Side-chain swaps in a minibinder for a Streptomyces NUDIX domain-containing protein

Target sequence: MPQTATDSPSAPSPELPRITRPLTVRVTLLATTRDNHVLMVRDPHIEGGWQLPSGTVPPGDCPVRTARHLSVSQTGYYQEATHALAITLEHGPSGLPIALDYILDGGRTDTPPCDAASLTAGAGWRPMRELLESLPLVQNALLALAHGERVPVLVNGDRPAADWPEPDAEDQSA

Starting binder, 65 residues: SPSFLKALYLKGKKYIKKGEFEKMEEALKEIIKEKRGAGEEESKKLVKFIIDILGDEIKEFKKKN

Folding the sequences together gives this model.
């Protein structure tokens, strides 16, 4: 073939690094008591502030497993949270999605722990009224909780693999 | 302006300070029906939720009266 003029330099551009950003997935736990308290942790950035236990779902994990781990690690209180009260898609400035945030139903205990000594330092049961000025995502989760509305959290269409399918034989409805 | 839930809470608090608990339930239900187009059952559930959160205010009123 003639050299340069007819030899299409079809060496494609080197493949550009793919800008594949996995969506950040976050999970927040909403666990309550019969006397209308909610499990919270101290806000590390605001002295005297409280926030719901939350964290980023690591690669290879899911919101249900992450919520279980952060419940124990951040508060010392074990909860199984398998249903979402609210889910929001977060858009970045360009309008492209950057995150999914889940609020999971941590259930309601019949006898609230009244003594913070049973929790990790920096965790506590706070009056639920402290959430009345929360951001829209938490507001909608509270509305869902009030109406008993929730959806199961699934991975690839199935219940998450951890410790399924041997859930507690007792009713785990929340 | 306060959120919808905060507005319900503050409205309920005003009625509690007057000791008008039955009027409070009716007023909250009407606001919920008007603002959200909610049916009777949804309104009752949200009223109960708000009253439960107002528990400390109700206890405070009963201690003083």
């Amino acid at each position: 073939m003639p050299q340069t003029a007819t030899d299409s330099p079809s060496a494609p551009s080197p493949e550009l690094p793919r800008i594949t950003r996995p969506l950040t997935v976050r999970v927040t736990l909403l666990a309550t008591t019969r006397d209308n308290h909610v499990l919270m942790v101290r806000d590390p950035h605001i002295e005297g502030g409280w926030q719901l236990p939350s964290g980023t779902v690591p690669p290879g994990d899911c919101p249900v497993r992450t919520a279980r781990h952060l419940s124990v690690s951040q508060t010392g209180y074990y909860q199984e949270a398998t249903h979402a009260l609210a889910i929001t898609l977060e858009h970045g400035p360009s309008g492209l999605p950057i995150a999914l945030d889940y609020i999971l139903d941590g259930g309601r205990t019949d006898t609230p722990p009244c003594d913070a000594a049973s929790l990790t330092a920096g965790a506590g049961w706070r009056p639920m009224r402290e959430l009345l000025e929360s951001l829209p995502l938490v507001q909608n989760a509270l509305l869902a909780l009030a109406h008993g509305e929730r959806v199961p959290v699934l991975v690839n269409g199935d219940r998450p693999a951890a410790d399924w399918p041997e859930p507690d034989a007792e009713d785990q409805s929340a | 302006s306060p959120s919808f839930l905060k507005a319900l809470y503050l409205k309920g608090k005003k009625y509690i300070k007057k000791g008008e608990f039955e009027k409070m339930e009716e007023a909250l239900k009407e606001i919920i029906k008007e603002k959200r187009g909610a049916g009777e059952e949804e309104s009752k559930k949200l009223v109960k939720f708000i009253i439960d959160i107002l528990g400390d205010e109700i206890k405070e009123f009963k201690k003083k009266n």

The site lay mainly on a helical stretch of the target from Met128 to His147, with Asn36 and Glu149 nearby. The binder faced it chiefly with its N-terminal loop and its first and third helices. All structures and outcomes here were computed, and none was measured. Each round modified the best design so far, called the reference.

The first round combined S3M, F49W and I53V. Binder Ser3 had hydrogen-bonded to target Gln139 and the Leu132 backbone, Phe49 had rested on Met128, Leu142 and Ala146, and Ile53 on Arg129. According to the structural model, the trio greatly decreased binding. No reliable pose emerged, and no single swap could be blamed.

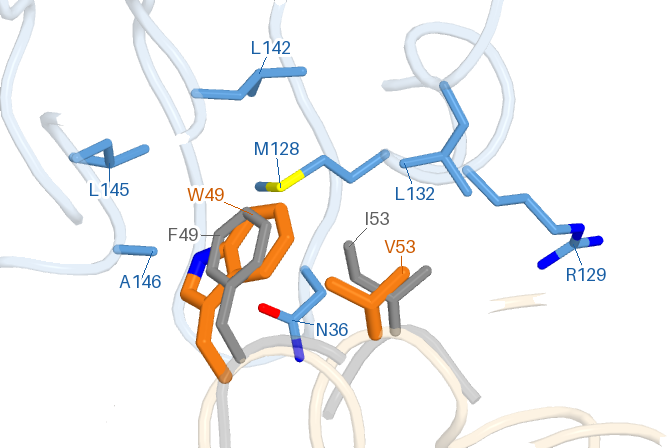
F49W and I53V near target Met128, Arg129 and Leu142, with old side chains gray, new ones orange and target residues blue. Here and below, any dashes link polar atoms that lie close in one sampled model; a bond that most other predictions lack is treated as absent in the text.

Y9R replaced a first-helix ring that lay against target Arg129 and Leu132. Put simply, the binder was predicted to stick far less tightly. The model could not place it with confidence. Arginine probably covered the leucine poorly and brought a positive charge too near Arg129.

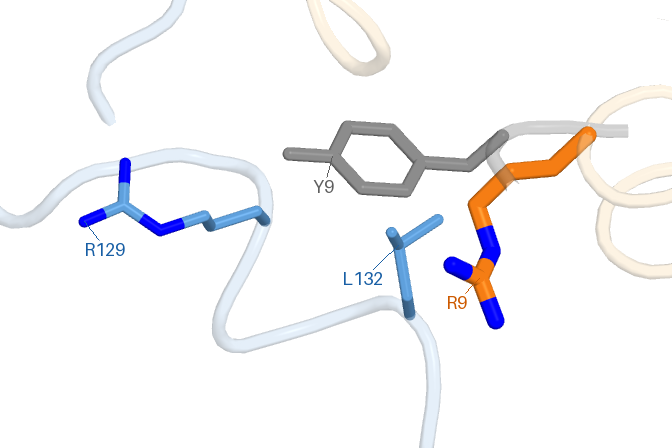
Y9R beside target Arg129 and Leu132.

F49T changed only the third-helix ring on target Met128, Leu142 and Ala146. This variant's affinity was estimated to be far below that of the reference, and its pose was uncertain. A small, polar threonine presumably could not cover that hydrophobic patch.

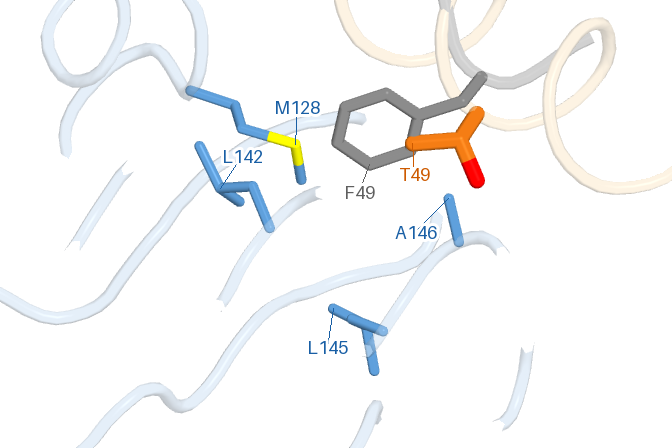
F49T with target Met128, Leu142, Leu145 and Ala146.

D52S altered a third-helix residue whose backbone hydrogen-bonded to target Asn36. The prediction: a worse binder. Serine kept that bond and added further hydrogen bonding to Asn36, while binder Phe49 lost contact with target Leu142. The added bonding evidently did not make up for replacing aspartate.

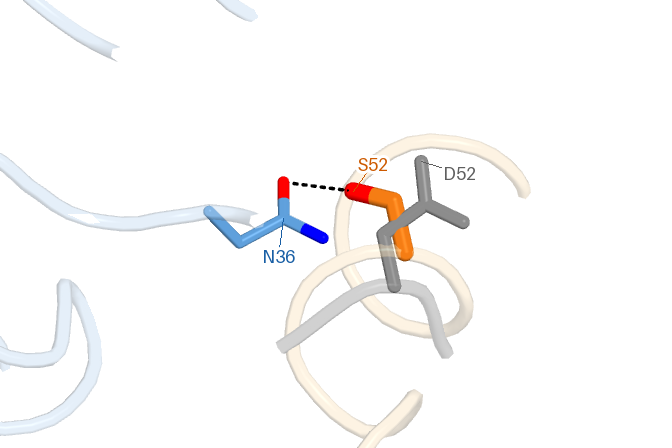
D52S beside target Asn36.

D52H put a ring at the same position, where aspartate had met target Asn36 through its backbone. In the structural model, it decreased binding. Histidine retained the backbone bond, and also hydrogen-bonded to and leaned on Asn36, so the contacts did not explain the result. Both replacements removed a negative charge, which may have mattered.

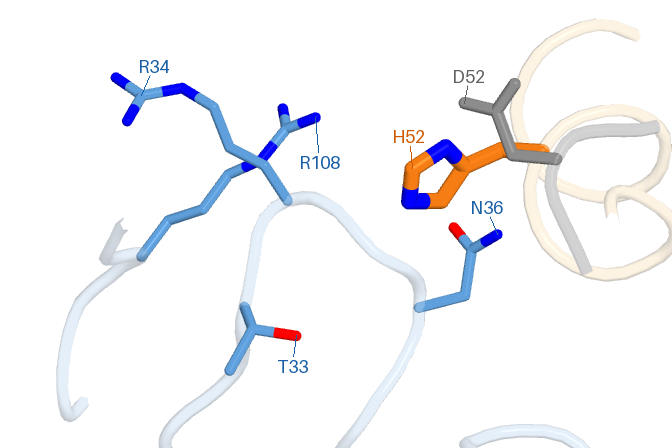
D52H with target Thr33, Arg34, Asn36 and Arg108.

P2L, S3K and Y9K came together. Binder Pro2 had grazed target Glu133, Ser3 had bonded to Leu132 and Gln139, and Tyr9 had covered Arg129 and Leu132. The resulting binder was expected to stick much less tightly. It found no dependable pose. Lysine at position 9 may have repeated the trouble seen with arginine, though this round could not isolate it.

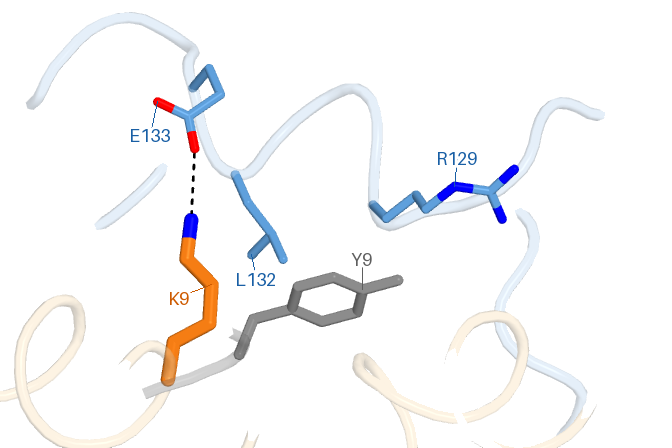
Y9K with target Arg129, Leu132 and Glu133.

P2R alone replaced the loop proline that brushed target Glu133. Affinity was estimated to be close to that of the reference. Arginine made no lasting contact despite the nearby acid, suggesting that this position contributed little. The swap was not kept.

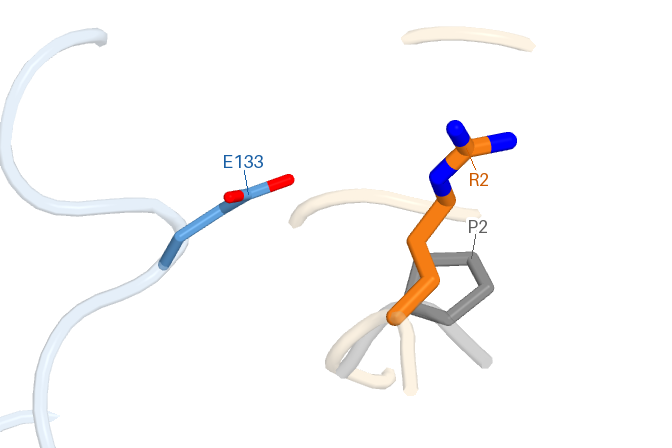
P2R near target Glu133.

S3R, E42D and F49H followed. Binder Ser3 had bonded to target Leu132 and Gln139, and Phe49 had covered Met128, Leu142 and Ala146. Glu42, in the third helix, had touched His147 and bonded to it through its backbone, close to the like charge of Glu149. The computed result: a far worse binder, with no trustworthy pose. A more polar ring at position 49 was one possible cause among the three. The starting design remained the reference.

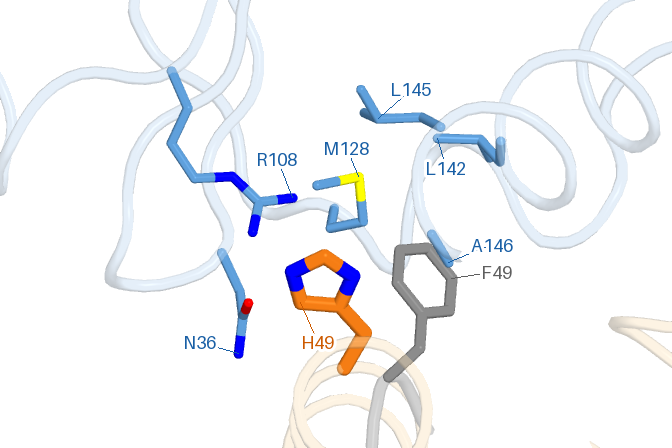
F49H with target Met128, Leu142, Leu145 and Ala146.

A38W enlarged a loop alanine that had no stable contact with the target. According to the model, it increased binding. Tryptophan settled against target His147, probably adding buried surface that a methyl group could not reach. This variant became the reference.

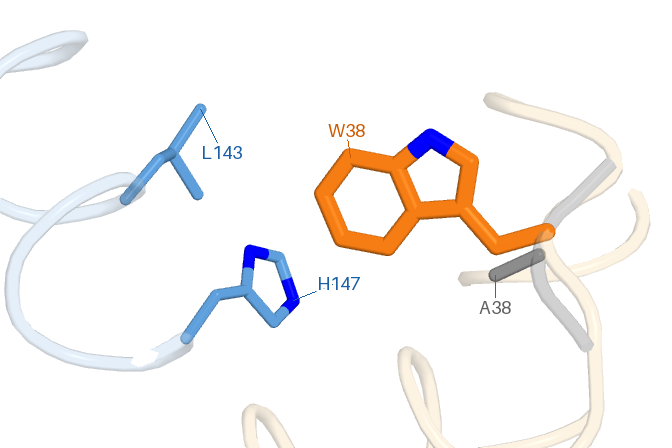
A38W with target Leu143 and His147.

K45P replaced a third-helix lysine lying against target His147. The binder was predicted to stick about as before. Proline also touched His147, and binder Glu42 no longer sat close to target Glu149. The lysine's charge seemed dispensable, but the reference stayed unchanged.

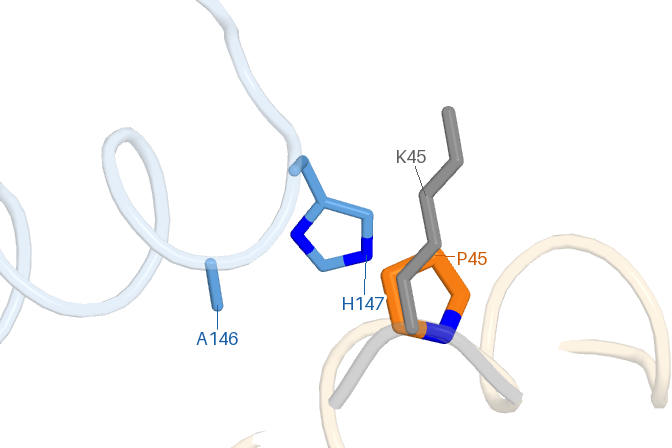
K45P beside target Ala146 and His147.

K6M changed a first-helix lysine that rested on target Leu132 and Glu133 and, in the current reference, formed a salt bridge with Glu133. Estimated affinity was higher than that of the reference. Methionine touched both residues without the salt bridge, and binder Leu5 gained contact with Leu132. Nonpolar cover around that leucine was apparently worth more than the ion pair. K6M was carried forward with A38W.

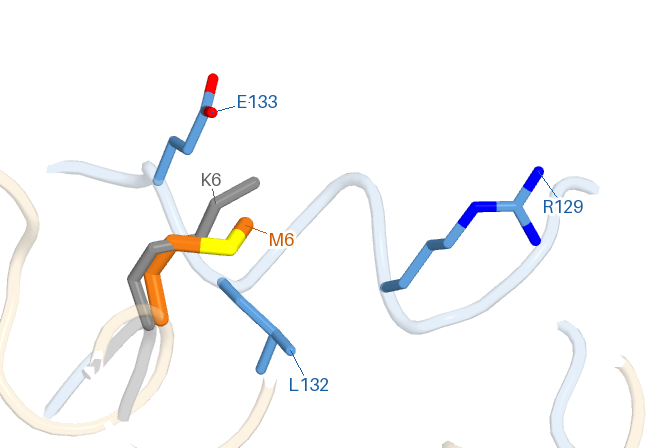
K6M with target Arg129, Leu132 and Glu133.

E42S shortened the glutamate that bonded to target His147 through its backbone and lay near Glu149. The prediction: essentially no change in binding. Serine preserved the backbone bond and removed the like-charge pairing, which suggested that the repulsion had cost little. It was not adopted.

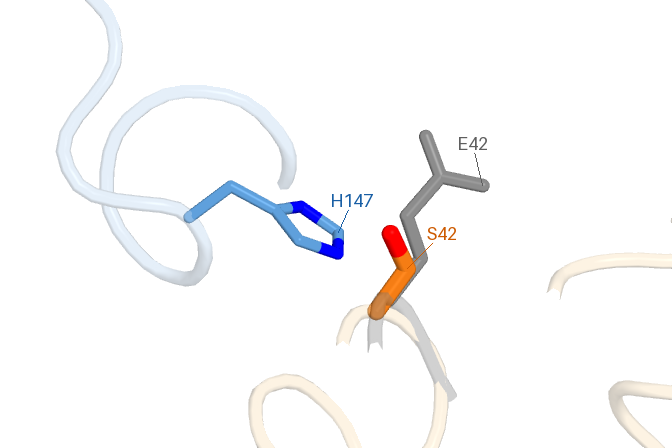
E42S beside target His147.

S3T, E42Y and I50M were made at once. Binder Ser3 had bonded to target Gln139 and the Leu132 backbone, Glu42 had bonded to His147 near Glu149, and third-helix Ile50 had made no steady contact. In the structural model, the combination increased binding. Threonine kept serine's hydrogen bonds and also nestled against Glu133 and Gln139. Tyrosine kept the backbone bond, lay along His147 and Glu149, and hydrogen-bonded to Glu149. Methionine just reached Leu132, while binder Phe49 lost contact with target Leu142. Added packing around preserved hydrogen bonds plausibly helped, but the swaps could not be credited separately. All three entered the reference.

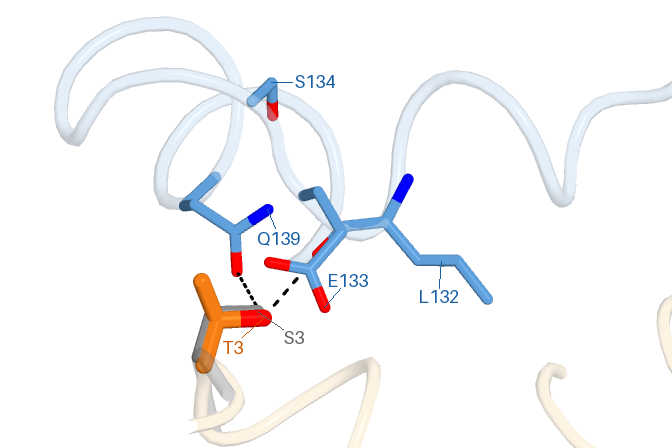
S3T with target Leu132, Glu133, Ser134 and Gln139.

Y42R replaced the new tyrosine, which had packed against and hydrogen-bonded to target His147 and Glu149. The binder was expected to stick about as tightly as before. Arginine held the His147 contacts and formed a salt bridge with Glu149. As with serine, the backbone bond survived, and it may have mattered more than the side chain. Tyrosine stayed.

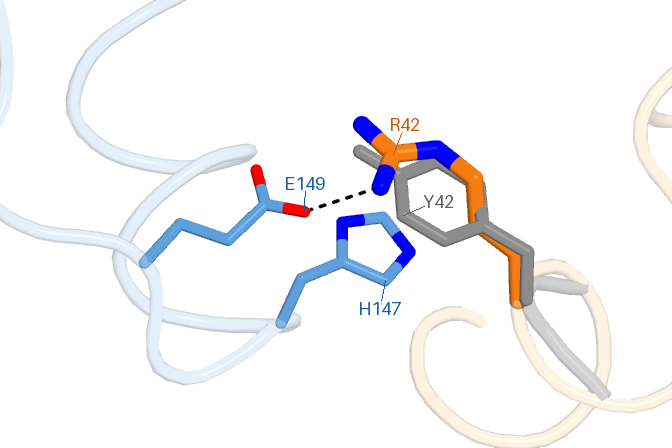
Y42R with target His147 and Glu149.

M50I restored isoleucine in place of the methionine that skimmed target Leu132. Affinity was estimated to be close to that of the reference. Isoleucine made no persistent contact, binder Trp38 lost target His147, and binder Tyr42 lost Glu149. Methionine therefore seemed unnecessary for the earlier predicted gain, though it remained in the reference.

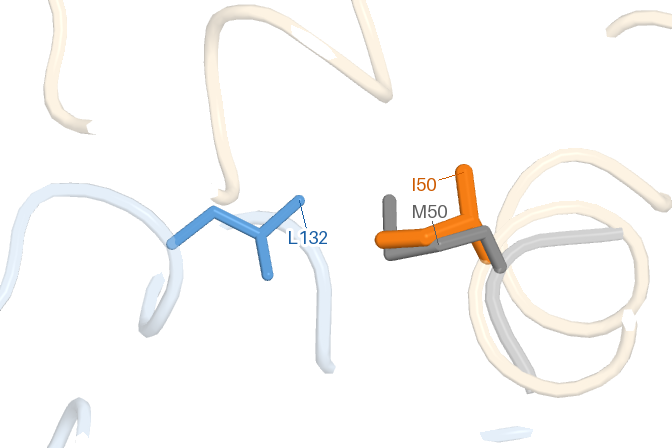
M50I near target Leu132.

L46D put an acid in place of the third-helix leucine resting on target Leu143. The computed outcome: a far worse binder. Aspartate touched and hydrogen-bonded to His147 instead. Binder Phe49 regained target Leu142 but lost Leu145, Trp38 lost the contact it had by then with Leu143, and Tyr42 lost its backbone bond to His147. A charge on this hydrophobic surface probably unsettled the surrounding interface, and the swap was dropped.

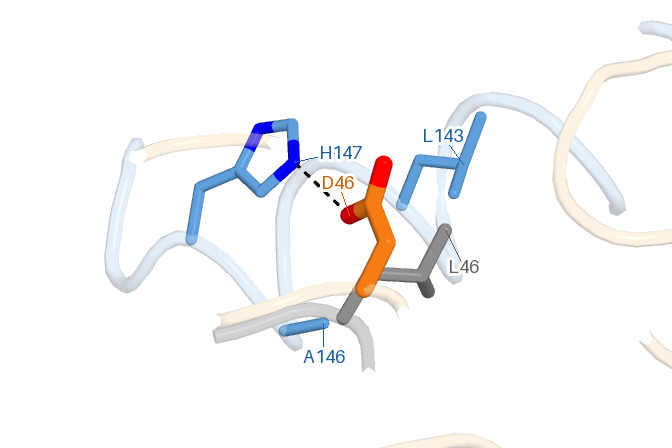
L46D with target Leu143, Ala146 and His147.

D56Q neutralized the third-helix aspartate that formed a salt bridge with target Arg129. According to the model, it decreased binding. Glutamine made no steady contact, so losing the ion pair was the likely cause. Aspartate was retained.

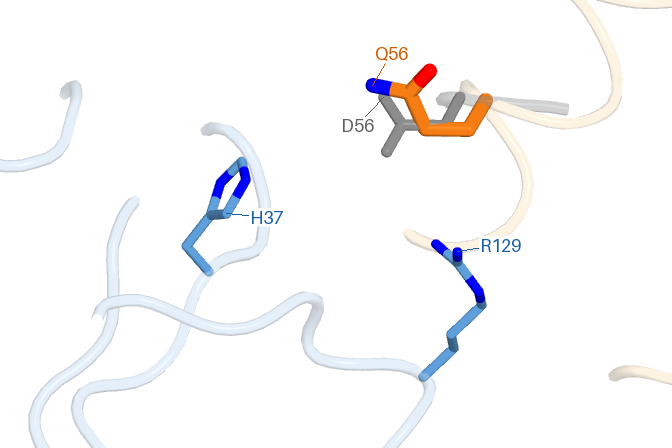
D56Q with target His37 and Arg129.

The best design overall carried S3T, K6M, A38W, E42Y and I50M. It was predicted to bind far better than the start, with a confidently modelled interface.

Final sequence: SPTFLMALYLKGKKYIKKGEFEKMEEALKEIIKEKRGWGEEYSKKLVKFMIDILGDEIKEFKKKN

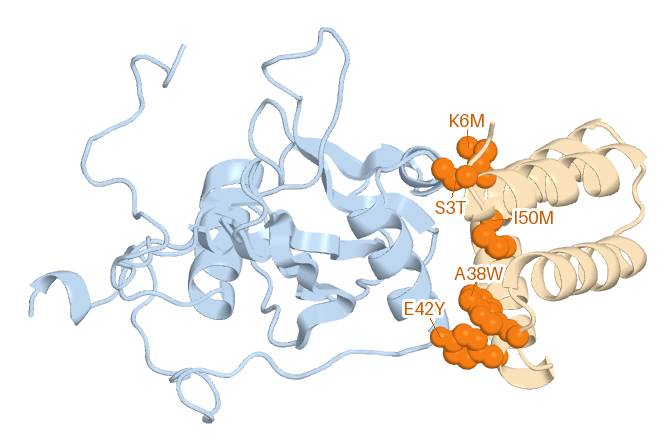
The final complex, with the target pale blue, the binder pale orange and side chains that differ from the start as orange spheres.

The predictions favored a hydrophobic center on the binder: phenylalanine at 49 over target Met128, Leu145 and Ala146, leucine at 46 on Leu143, and tyrosine at 9 across Arg129 and Leu132. Methionine at 6 was preferred to lysine beside target Leu132. Binder Leu5 and Ile53 also lined that surface, though neither was tested alone.

Around this center, the predictions favored tryptophan at 38 against target Leu143 and His147, aspartate at 56 paired with Arg129, and aspartate at 52 by Asn36. The best design also had a small hydroxyl-bearing residue at 3, bonding to target Leu132 and Gln139, and a backbone bond from position 42 to His147. Binder positions 2, 42, 45 and 50 tolerated the single swaps tried. The changes to avoid, by these predictions, were a positive charge at 9, an acid at 46, a small polar residue at 49, and the loss of either aspartate, even where the replacement gained a hydrogen bond.